Tuning a helical minibinder against desulfoferrodoxin

The starting design is a 64-residue minibinder with three helices, set against the ferrous iron-binding region of desulfoferrodoxin. All structures and effects described here come from computational prediction of the binding interface, and none has been measured.

Target sequence: MLSETIKSGDWKGEKHVPVIEYKKDGDMIEVEVSVGKEVPHPNTPEHHIAWIELYFKPEDGGFPIMVGRVAFTSHSAPITEPKAKFYFKCEKKGKLMALSYCNIHGLWQNEVDVE

Starting design: MDDDADNQANQDLLRRIHQLFAKGQRGDGEGAVEEFIQALEALLAETDNEFQRQFVLFFIRLVS

A model of the two together, with the target as the first chain:
Amino acid sequence: MLSETIKSGDWKGEKHVPVIEYKKDGDMIEVEVSVGKEVPHPNTPEHHIAWIELYFKPEDGGFPIMVGRVAFTSHSAPITEPKAKFYFKCEKKGKLMALSYCNIHGLWQNEVDVE
Amino acid sequence: MDDDADNQANQDLLRRIHQLFAKGQRGDGEGAVEEFIQALEALLAETDNEFQRQFVLFFIRLVS
């Protein structure tokens, strides 16, 4: 069922919200953050995703860490794509939270639980 | 771009939050979270722009 406030194929949301995917190998956590995975975002000097940030909040209430930040700096030839992989070690469960920034449409966010 | 001033203001706010976040990350556990939240609540109280409020709210949720 489509959201009552979001039309089928609400391309603004789907283009901008960072998609967070992770996998664990022991205490190593590999995270891919991508923007425009399902519905591509423009990538031109005039309209692009400028950067992403990834944070991890451990469930025990400790202060979160910034796992990383990646700036996407070339929007013609050659072109930087709005995706990156991050790696960190943690045995705790918690929450991954991401920001993405579009130079036209501003800040977008997403989060996923890490079990 | 005609909205470059808003984008710059958003980036400036994020930079301020990053500085507070780095201080909190260097701090001691529970006290660091409370100090960070208090600083962000003060920023939220002075922030009327909806995108800027979302920046601040994201970080409050992050540490909460």

The binder lies across a group of target strands and the loops beside them. From its first helix, Asn7 and His18 hydrogen bond to the target's Tyr101 and Glu53, Leu14 meets Trp51, and Phe21 rests between Tyr55 and the stretch from Phe63 to Met66. The second helix touches target Phe63. The third lays Phe55, Phe58, Phe59 and Leu62 over a largely hydrophobic surface that includes the target's Tyr55, Met97, Leu99 and Leu107. Each variant is made from, and compared with, the parent sequence, meaning the best design up to that point.

What happens when the third helix takes phenylalanine 58 to tryptophan and phenylalanine 59 to leucine?

Result: The variant underperforms badly in silico. In the parent, Phe58 covers the target's Tyr55, Met97, Ala98, Leu99 and Gln109, while Phe59 adds to the coverage of Tyr55 and Leu99. The variant cannot be placed reliably, so there are no new contacts to inspect. Tryptophan may be too bulky, or leucine may leave a gap.

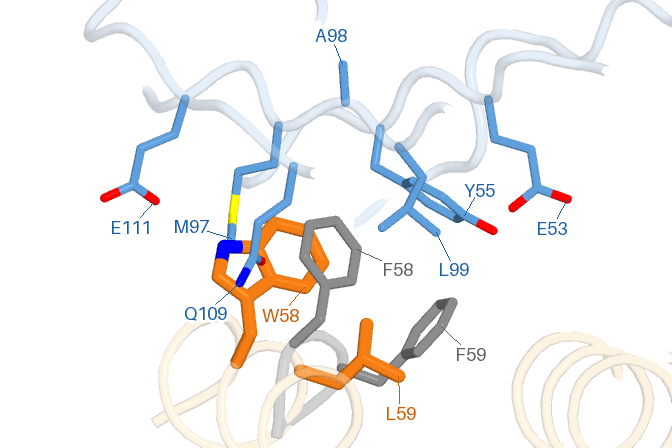
Phenylalanine 58 to tryptophan and phenylalanine 59 to leucine, laid onto the earlier pose near target Tyr55, Met97 and Leu99, with old side chains gray, new ones orange and target residues blue. Throughout, dashed lines are the polar contacts of just the one model drawn; some don't hold up in repeat predictions, and the text doesn't count them.

How does glutamine 54 to glutamate fare alongside leucine 62 to threonine?

Result: The modelled interface deteriorates sharply. No dependable binding arrangement emerges. Gln54 has no lasting target contact in the parent, whereas Leu62 sits against the target's Tyr55, Pro64 and Met97. A small polar threonine plausibly suits that greasy site poorly, although the added charge at 54 could contribute.

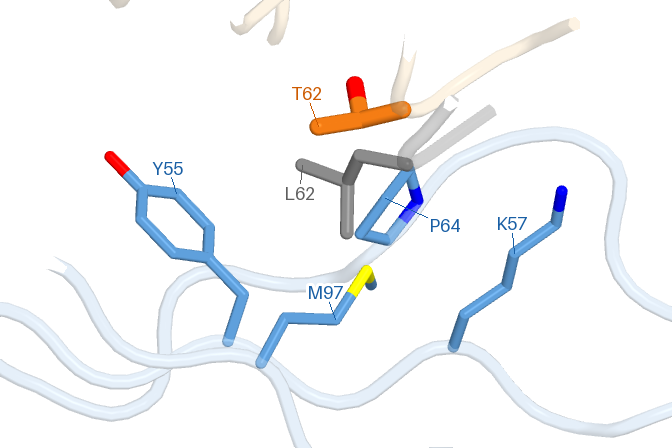
Leucine 62 to threonine beside target Tyr55, Lys57, Pro64 and Met97.

What about phenylalanine 21 to tyrosine, glutamine 25 to tyrosine and arginine 61 to histidine?

Result: This variant comes out behind in the prediction. Tyr21 hydrogen bonds to the target backbone at Pro64 and Met66 but loses the nonpolar contact with Pro64. Tyr25 keeps target Phe63 and lets go of Ile65. His61 stays against target Met97, but replaces arginine's salt bridge to Glu111 and hydrogen bond to Gln109 with a hydrogen bond to Glu111. Binder His18 also gains target Arg69, while Val63 slips off Phe63. The cost cannot be assigned to any one substitution.

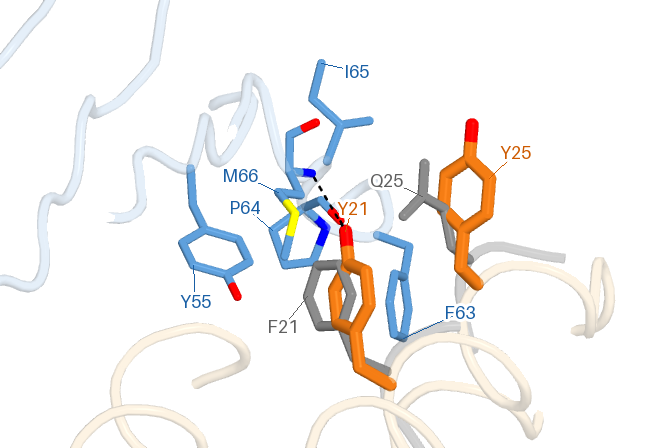
Phenylalanine 21 and glutamine 25 to tyrosine, near target Tyr55 and Phe63 through Met66.

How does the binder respond to methionine 1 to histidine with glutamine 25 to phenylalanine?

Result: It underperforms the parent in silico. Met1 only grazes the target's Glu46 and Asn103, and His1 finds no regular partner. Phe25 meets target Phe63 and Ile65 just as glutamine does. These small differences do not explain the decline.

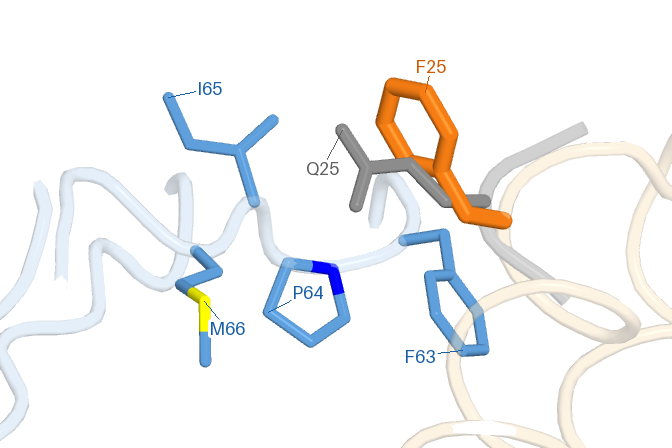
Glutamine 25 to phenylalanine beside target Phe63, Pro64, Ile65 and Met66.

What follows from aspartate 3 to glutamine plus phenylalanine 59 to leucine?

Result: The variant falls far behind in the prediction. Its position on the target becomes uncertain. In the parent, Asp3 merely brushes target Ile104, while Phe59 lies against Tyr55 and Leu99. Leu59 has now appeared in two variants that lose their placement, which suggests that the aromatic ring matters, though neither tests it alone.

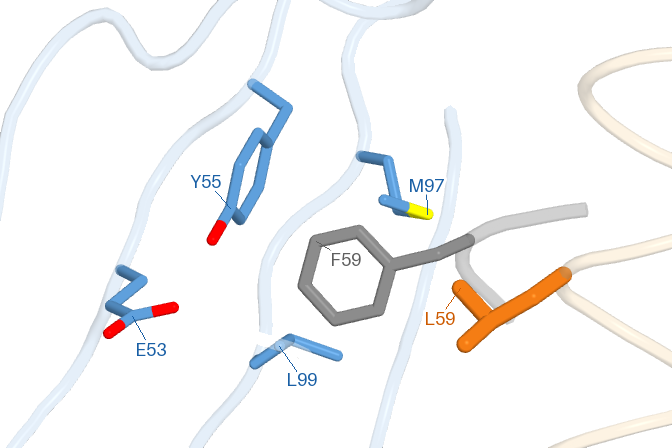
Phenylalanine 59 to leucine near target Glu53, Tyr55, Met97 and Leu99.

And aspartate 3 to glycine together with phenylalanine 21 to tyrosine?

Result: The modelled interface deteriorates. Gly3 gives up the faint touch on target Ile104. Tyr21 again hydrogen bonds to the backbone of target Pro64 and Met66, this time losing the nonpolar contacts with Ile65 and Met66, and binder Gln25 loses Ile65 too. One reading is that accommodating the hydroxyl disturbs the ring's fit more than the hydrogen bonds repay.

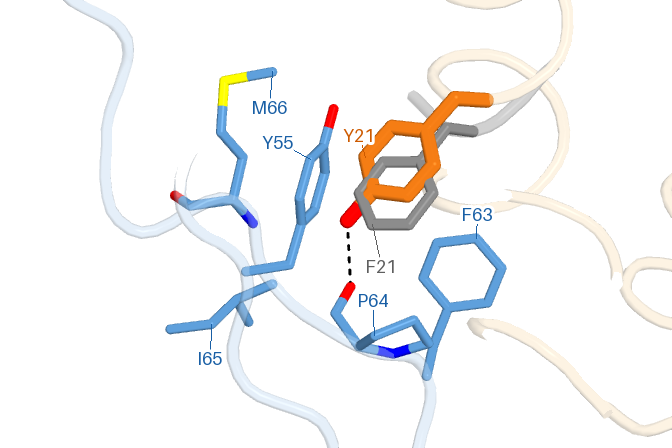
Phenylalanine 21 to tyrosine among target Tyr55, Phe63, Pro64, Ile65 and Met66.

What does glutamine 54 to glycine do on its own?

Result: The variant draws level with the parent in the prediction and is not carried forward. Neither residue holds a consistent target contact. Glycine often destabilizes helices, but no cost shows here, so this side chain seems dispensable to the interface.

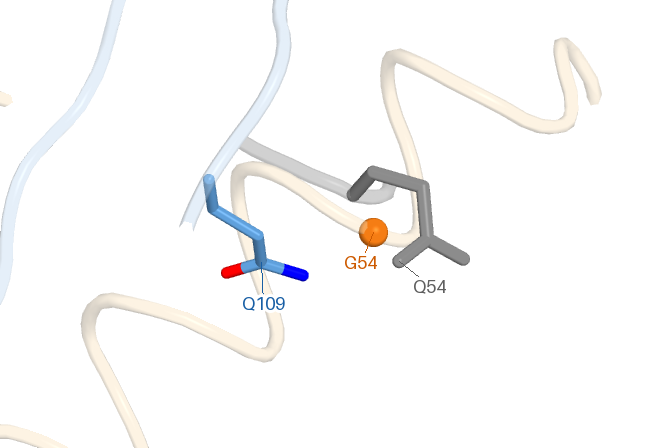
Glutamine 54 to glycine, with target Gln109.

What is the effect of valine 33 to glutamate, in the second helix?

Result: The modelled interface is essentially unchanged, and the parent stays. Glu33 keeps valine's contact with target Phe63 and adds a salt bridge to Lys57. Meanwhile, binder Ser64 loses its backbone hydrogen bond to that same lysine, so the gain and loss may cancel.

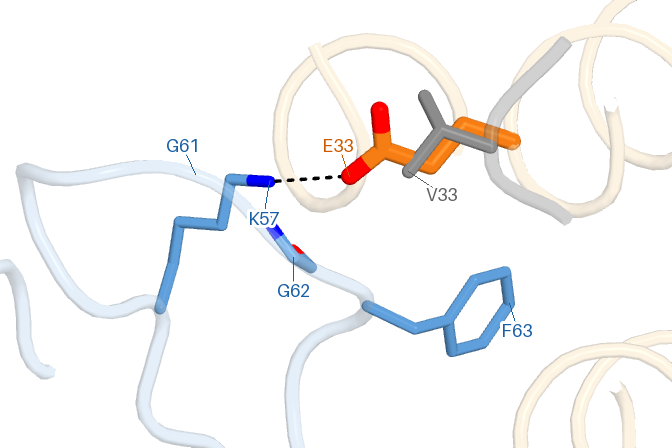
Valine 33 to glutamate near target Lys57, Gly61, Gly62 and Phe63.

How do valine 33 to arginine, asparagine 49 to serine and arginine 61 to lysine perform together?

Result: The variant outperforms the parent in silico, and all three substitutions carry forward. Arg33 still leans on target Phe63 and now hydrogen bonds to the backbone of Gly61 and Gly62. Its long side chain can offer both a nonpolar stem and a polar tip to this loop. Lys61 keeps target Met97 and the Glu111 salt bridge, drops the Gln109 hydrogen bond, and gains one from its backbone to Lys57. Position 49, in a loop, stays clear of the target. The credit belongs to the set.

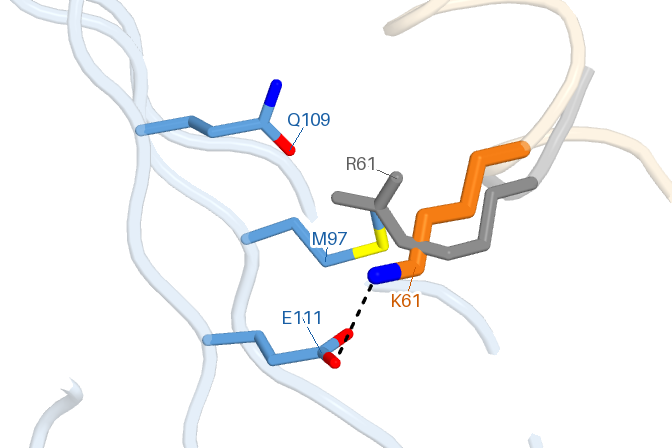
Arginine 61 to lysine beside target Met97, Gln109 and Glu111.

On this new parent, what comes of arginine 33 to glutamine, phenylalanine 58 to tyrosine and phenylalanine 59 to alanine?

Result: The variant underperforms by a wide margin in silico. The prediction no longer settles on a trustworthy complex. Alanine removes the ring that meets target Tyr55, tyrosine brings a hydroxyl to the mostly nonpolar site around Met97 and Leu99, and glutamine has less reach than arginine toward the glycine loop. Any of these could be responsible.

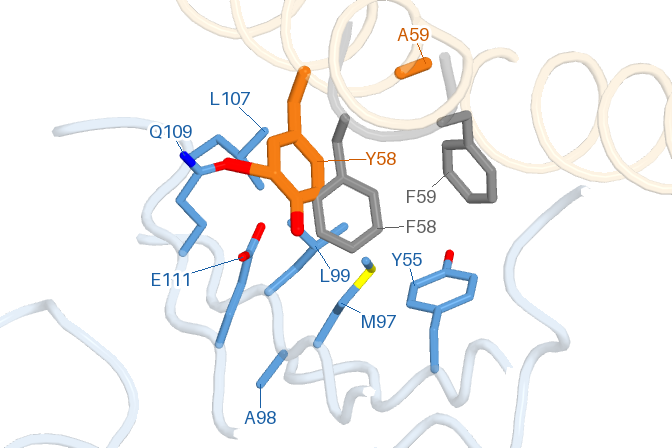
Phenylalanine 58 to tyrosine and phenylalanine 59 to alanine, near target Tyr55, Met97, Leu99 and Leu107.

What about phenylalanine 21 to leucine, glutamine 25 to arginine and lysine 61 to methionine?

Result: The modelled interface deteriorates substantially. Leu21 retains the target's Tyr55 and Phe63 but no longer reaches Pro64 or Ile65. Arg25 has the same partners as glutamine. Uncharged Met61 loses the Glu111 salt bridge and the Lys57 hydrogen bond, and only skims Met97 and Gln109. Binder Phe55 and Phe58 also lose target Leu99 and Ala98 respectively, though Phe51 gains Gly106. The smaller side chain at 21 and the missing charge at 61 are both plausible causes.

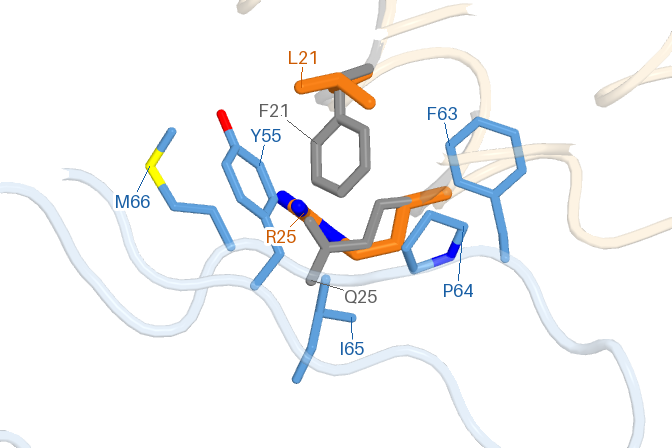
Phenylalanine 21 to leucine and glutamine 25 to arginine, near target Tyr55 and Phe63 through Met66.

How does the design fare with arginine 33 to threonine, phenylalanine 58 to tyrosine and leucine 62 to tyrosine?

Result: It comes out far behind in the prediction. No reliable placement is found. Phe58 and Leu62 share the target's Tyr55 and Met97 in the parent, and two tyrosines may crowd that surface or bury unpaired hydroxyls. Threonine is also probably too short to reproduce arginine's bonds to the target loop.

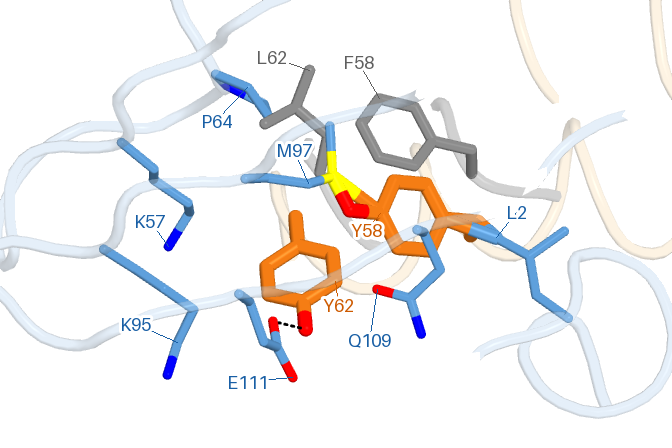
Phenylalanine 58 and leucine 62 to tyrosine, near target Lys57, Pro64, Met97 and Gln109.

What happens with arginine 33 to lysine and leucine 62 to isoleucine?

Result: The variant roughly matches the parent in silico, and neither substitution is kept. Lys33 holds target Phe63 and the Gly61 backbone but not Gly62. Ile62 keeps Tyr55 and Met97 but not Pro64. Binder Phe58 loses target Met97 and Ala98, and Lys61 its bond to Lys57, while Gln25 gains a hydrogen bond to the Met66 backbone and Phe51 reaches Gly106. Preserving charge at 33 and nonpolar bulk at 62 may be why the shuffle is tolerated.

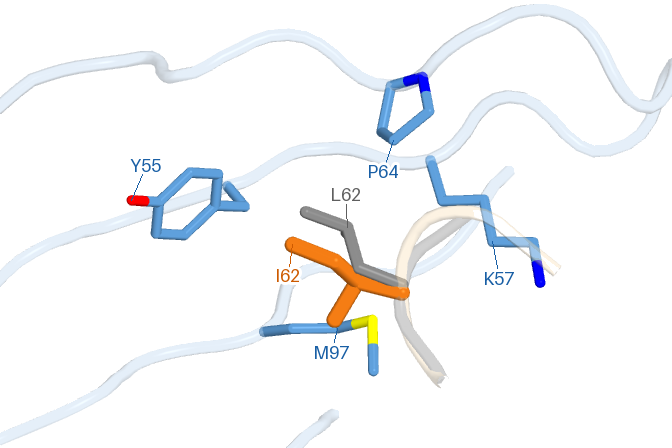
Leucine 62 to isoleucine beside target Tyr55, Lys57, Pro64 and Met97.

What do glycine 24 to alanine and phenylalanine 51 to valine do?

Result: The modelled interface improves greatly, and this variant becomes the parent. Gly24 hardly reaches target Phe63, whereas alanine's methyl group rests against it, and alanine generally favors a helix. Val51 trades phenylalanine's contacts with target Tyr101 and Leu107 for Gly106. Binder Asn7 and Asn10 now close onto Tyr101, and Asn7 also meets Asn103, although Phe55 loses Leu99. Removing the bulky ring may let the first helix settle closer, but the two substitutions are not tested separately.

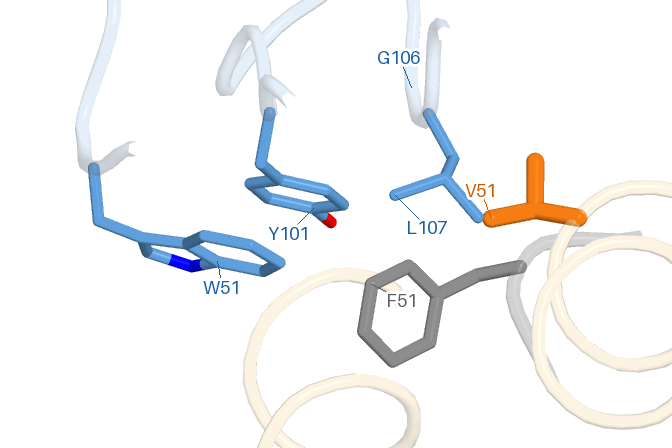
Phenylalanine 51 to valine near target Trp51, Tyr101, Gly106 and Leu107.

How do glutamine 25 to valine, arginine 33 to aspartate and valine 63 to lysine compare?

Result: The variant trails its parent heavily in the prediction. All three new residues still touch target Phe63, and binder Phe36 joins them. However, Asp33 loses the hydrogen bond to the target's Gly61 backbone, and Lys63 loses Pro64 while bringing a charge to a nonpolar spot. Glutamate at 33 was tolerated earlier, so negative charge there seems an incomplete explanation.

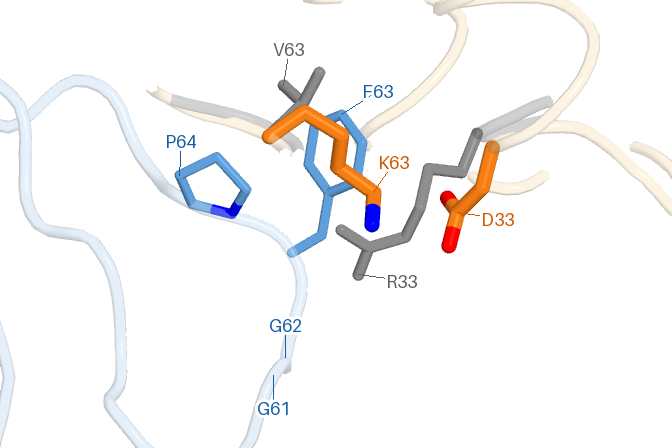
Valine 63 to lysine and arginine 33 to aspartate, beside target Gly61, Gly62, Phe63 and Pro64.

What is the effect of aspartate 2 to leucine, in the binder's N-terminal loop?

Result: The variant comes out ahead in the prediction and is kept. Asp2 has no stable partner, but Leu2 nestles against the target's Asn103 and Ile104, and its backbone hydrogen bonds to the backbone of Ile104. Binder Phe36 also gains target Phe63. This lone substitution accounts for the improvement, probably because leucine suits the hydrophobic Ile104 and helps hold the tail in place.

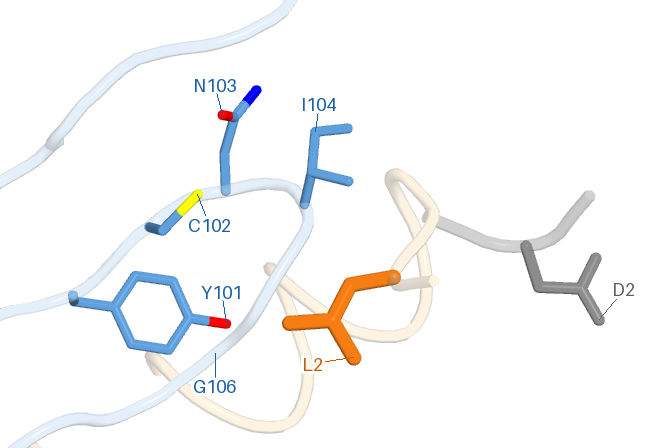
Aspartate 2 to leucine, with the old binder laid onto the new pose near target Tyr101, Asn103 and Ile104.

That variant is the best overall, far ahead of the start in silico and with a confidently predicted interface. It carries aspartate 2 to leucine, glycine 24 to alanine, valine 33 to arginine, asparagine 49 to serine, phenylalanine 51 to valine and arginine 61 to lysine.

Final design: MLDDADNQANQDLLRRIHQLFAKAQRGDGEGAREEFIQALEALLAETDSEVQRQFVLFFIKLVS

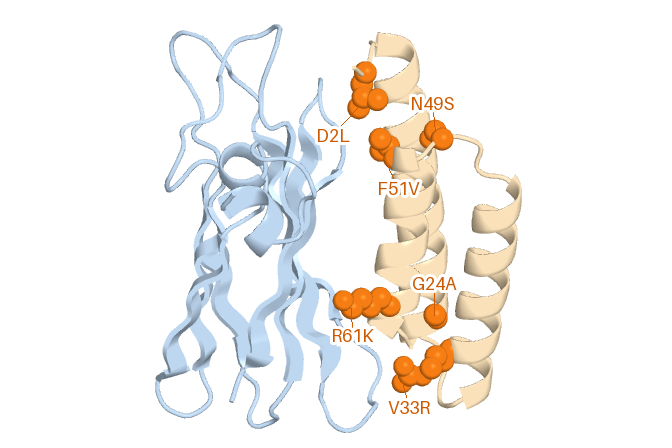
The final complex, with the target pale blue, the binder pale orange and side chains that differ from the start as orange spheres.

For this target, the predictions favor a hydrophobic center over Tyr55, Pro64, Met97 and Leu99, supplied by phenylalanines at binder positions 21, 58 and 59, leucine or isoleucine at 62, and valine at 63. Around the target's Phe63 loop, they favor alanine at 24 and a long, positive side chain at 33, while lysine at 61 pairs with target Glu111. At the other end, they favor a compact valine at 51, asparagines at 7 and 10 against target Tyr101, and leucine at 2 against Ile104. Most of these preferences are inferred from combined substitutions. Within that limit, the predictions argue against shrinking or enlarging the central rings, adding hydroxyls to them, putting polar residues at 62 or 63, or removing the charge at 61.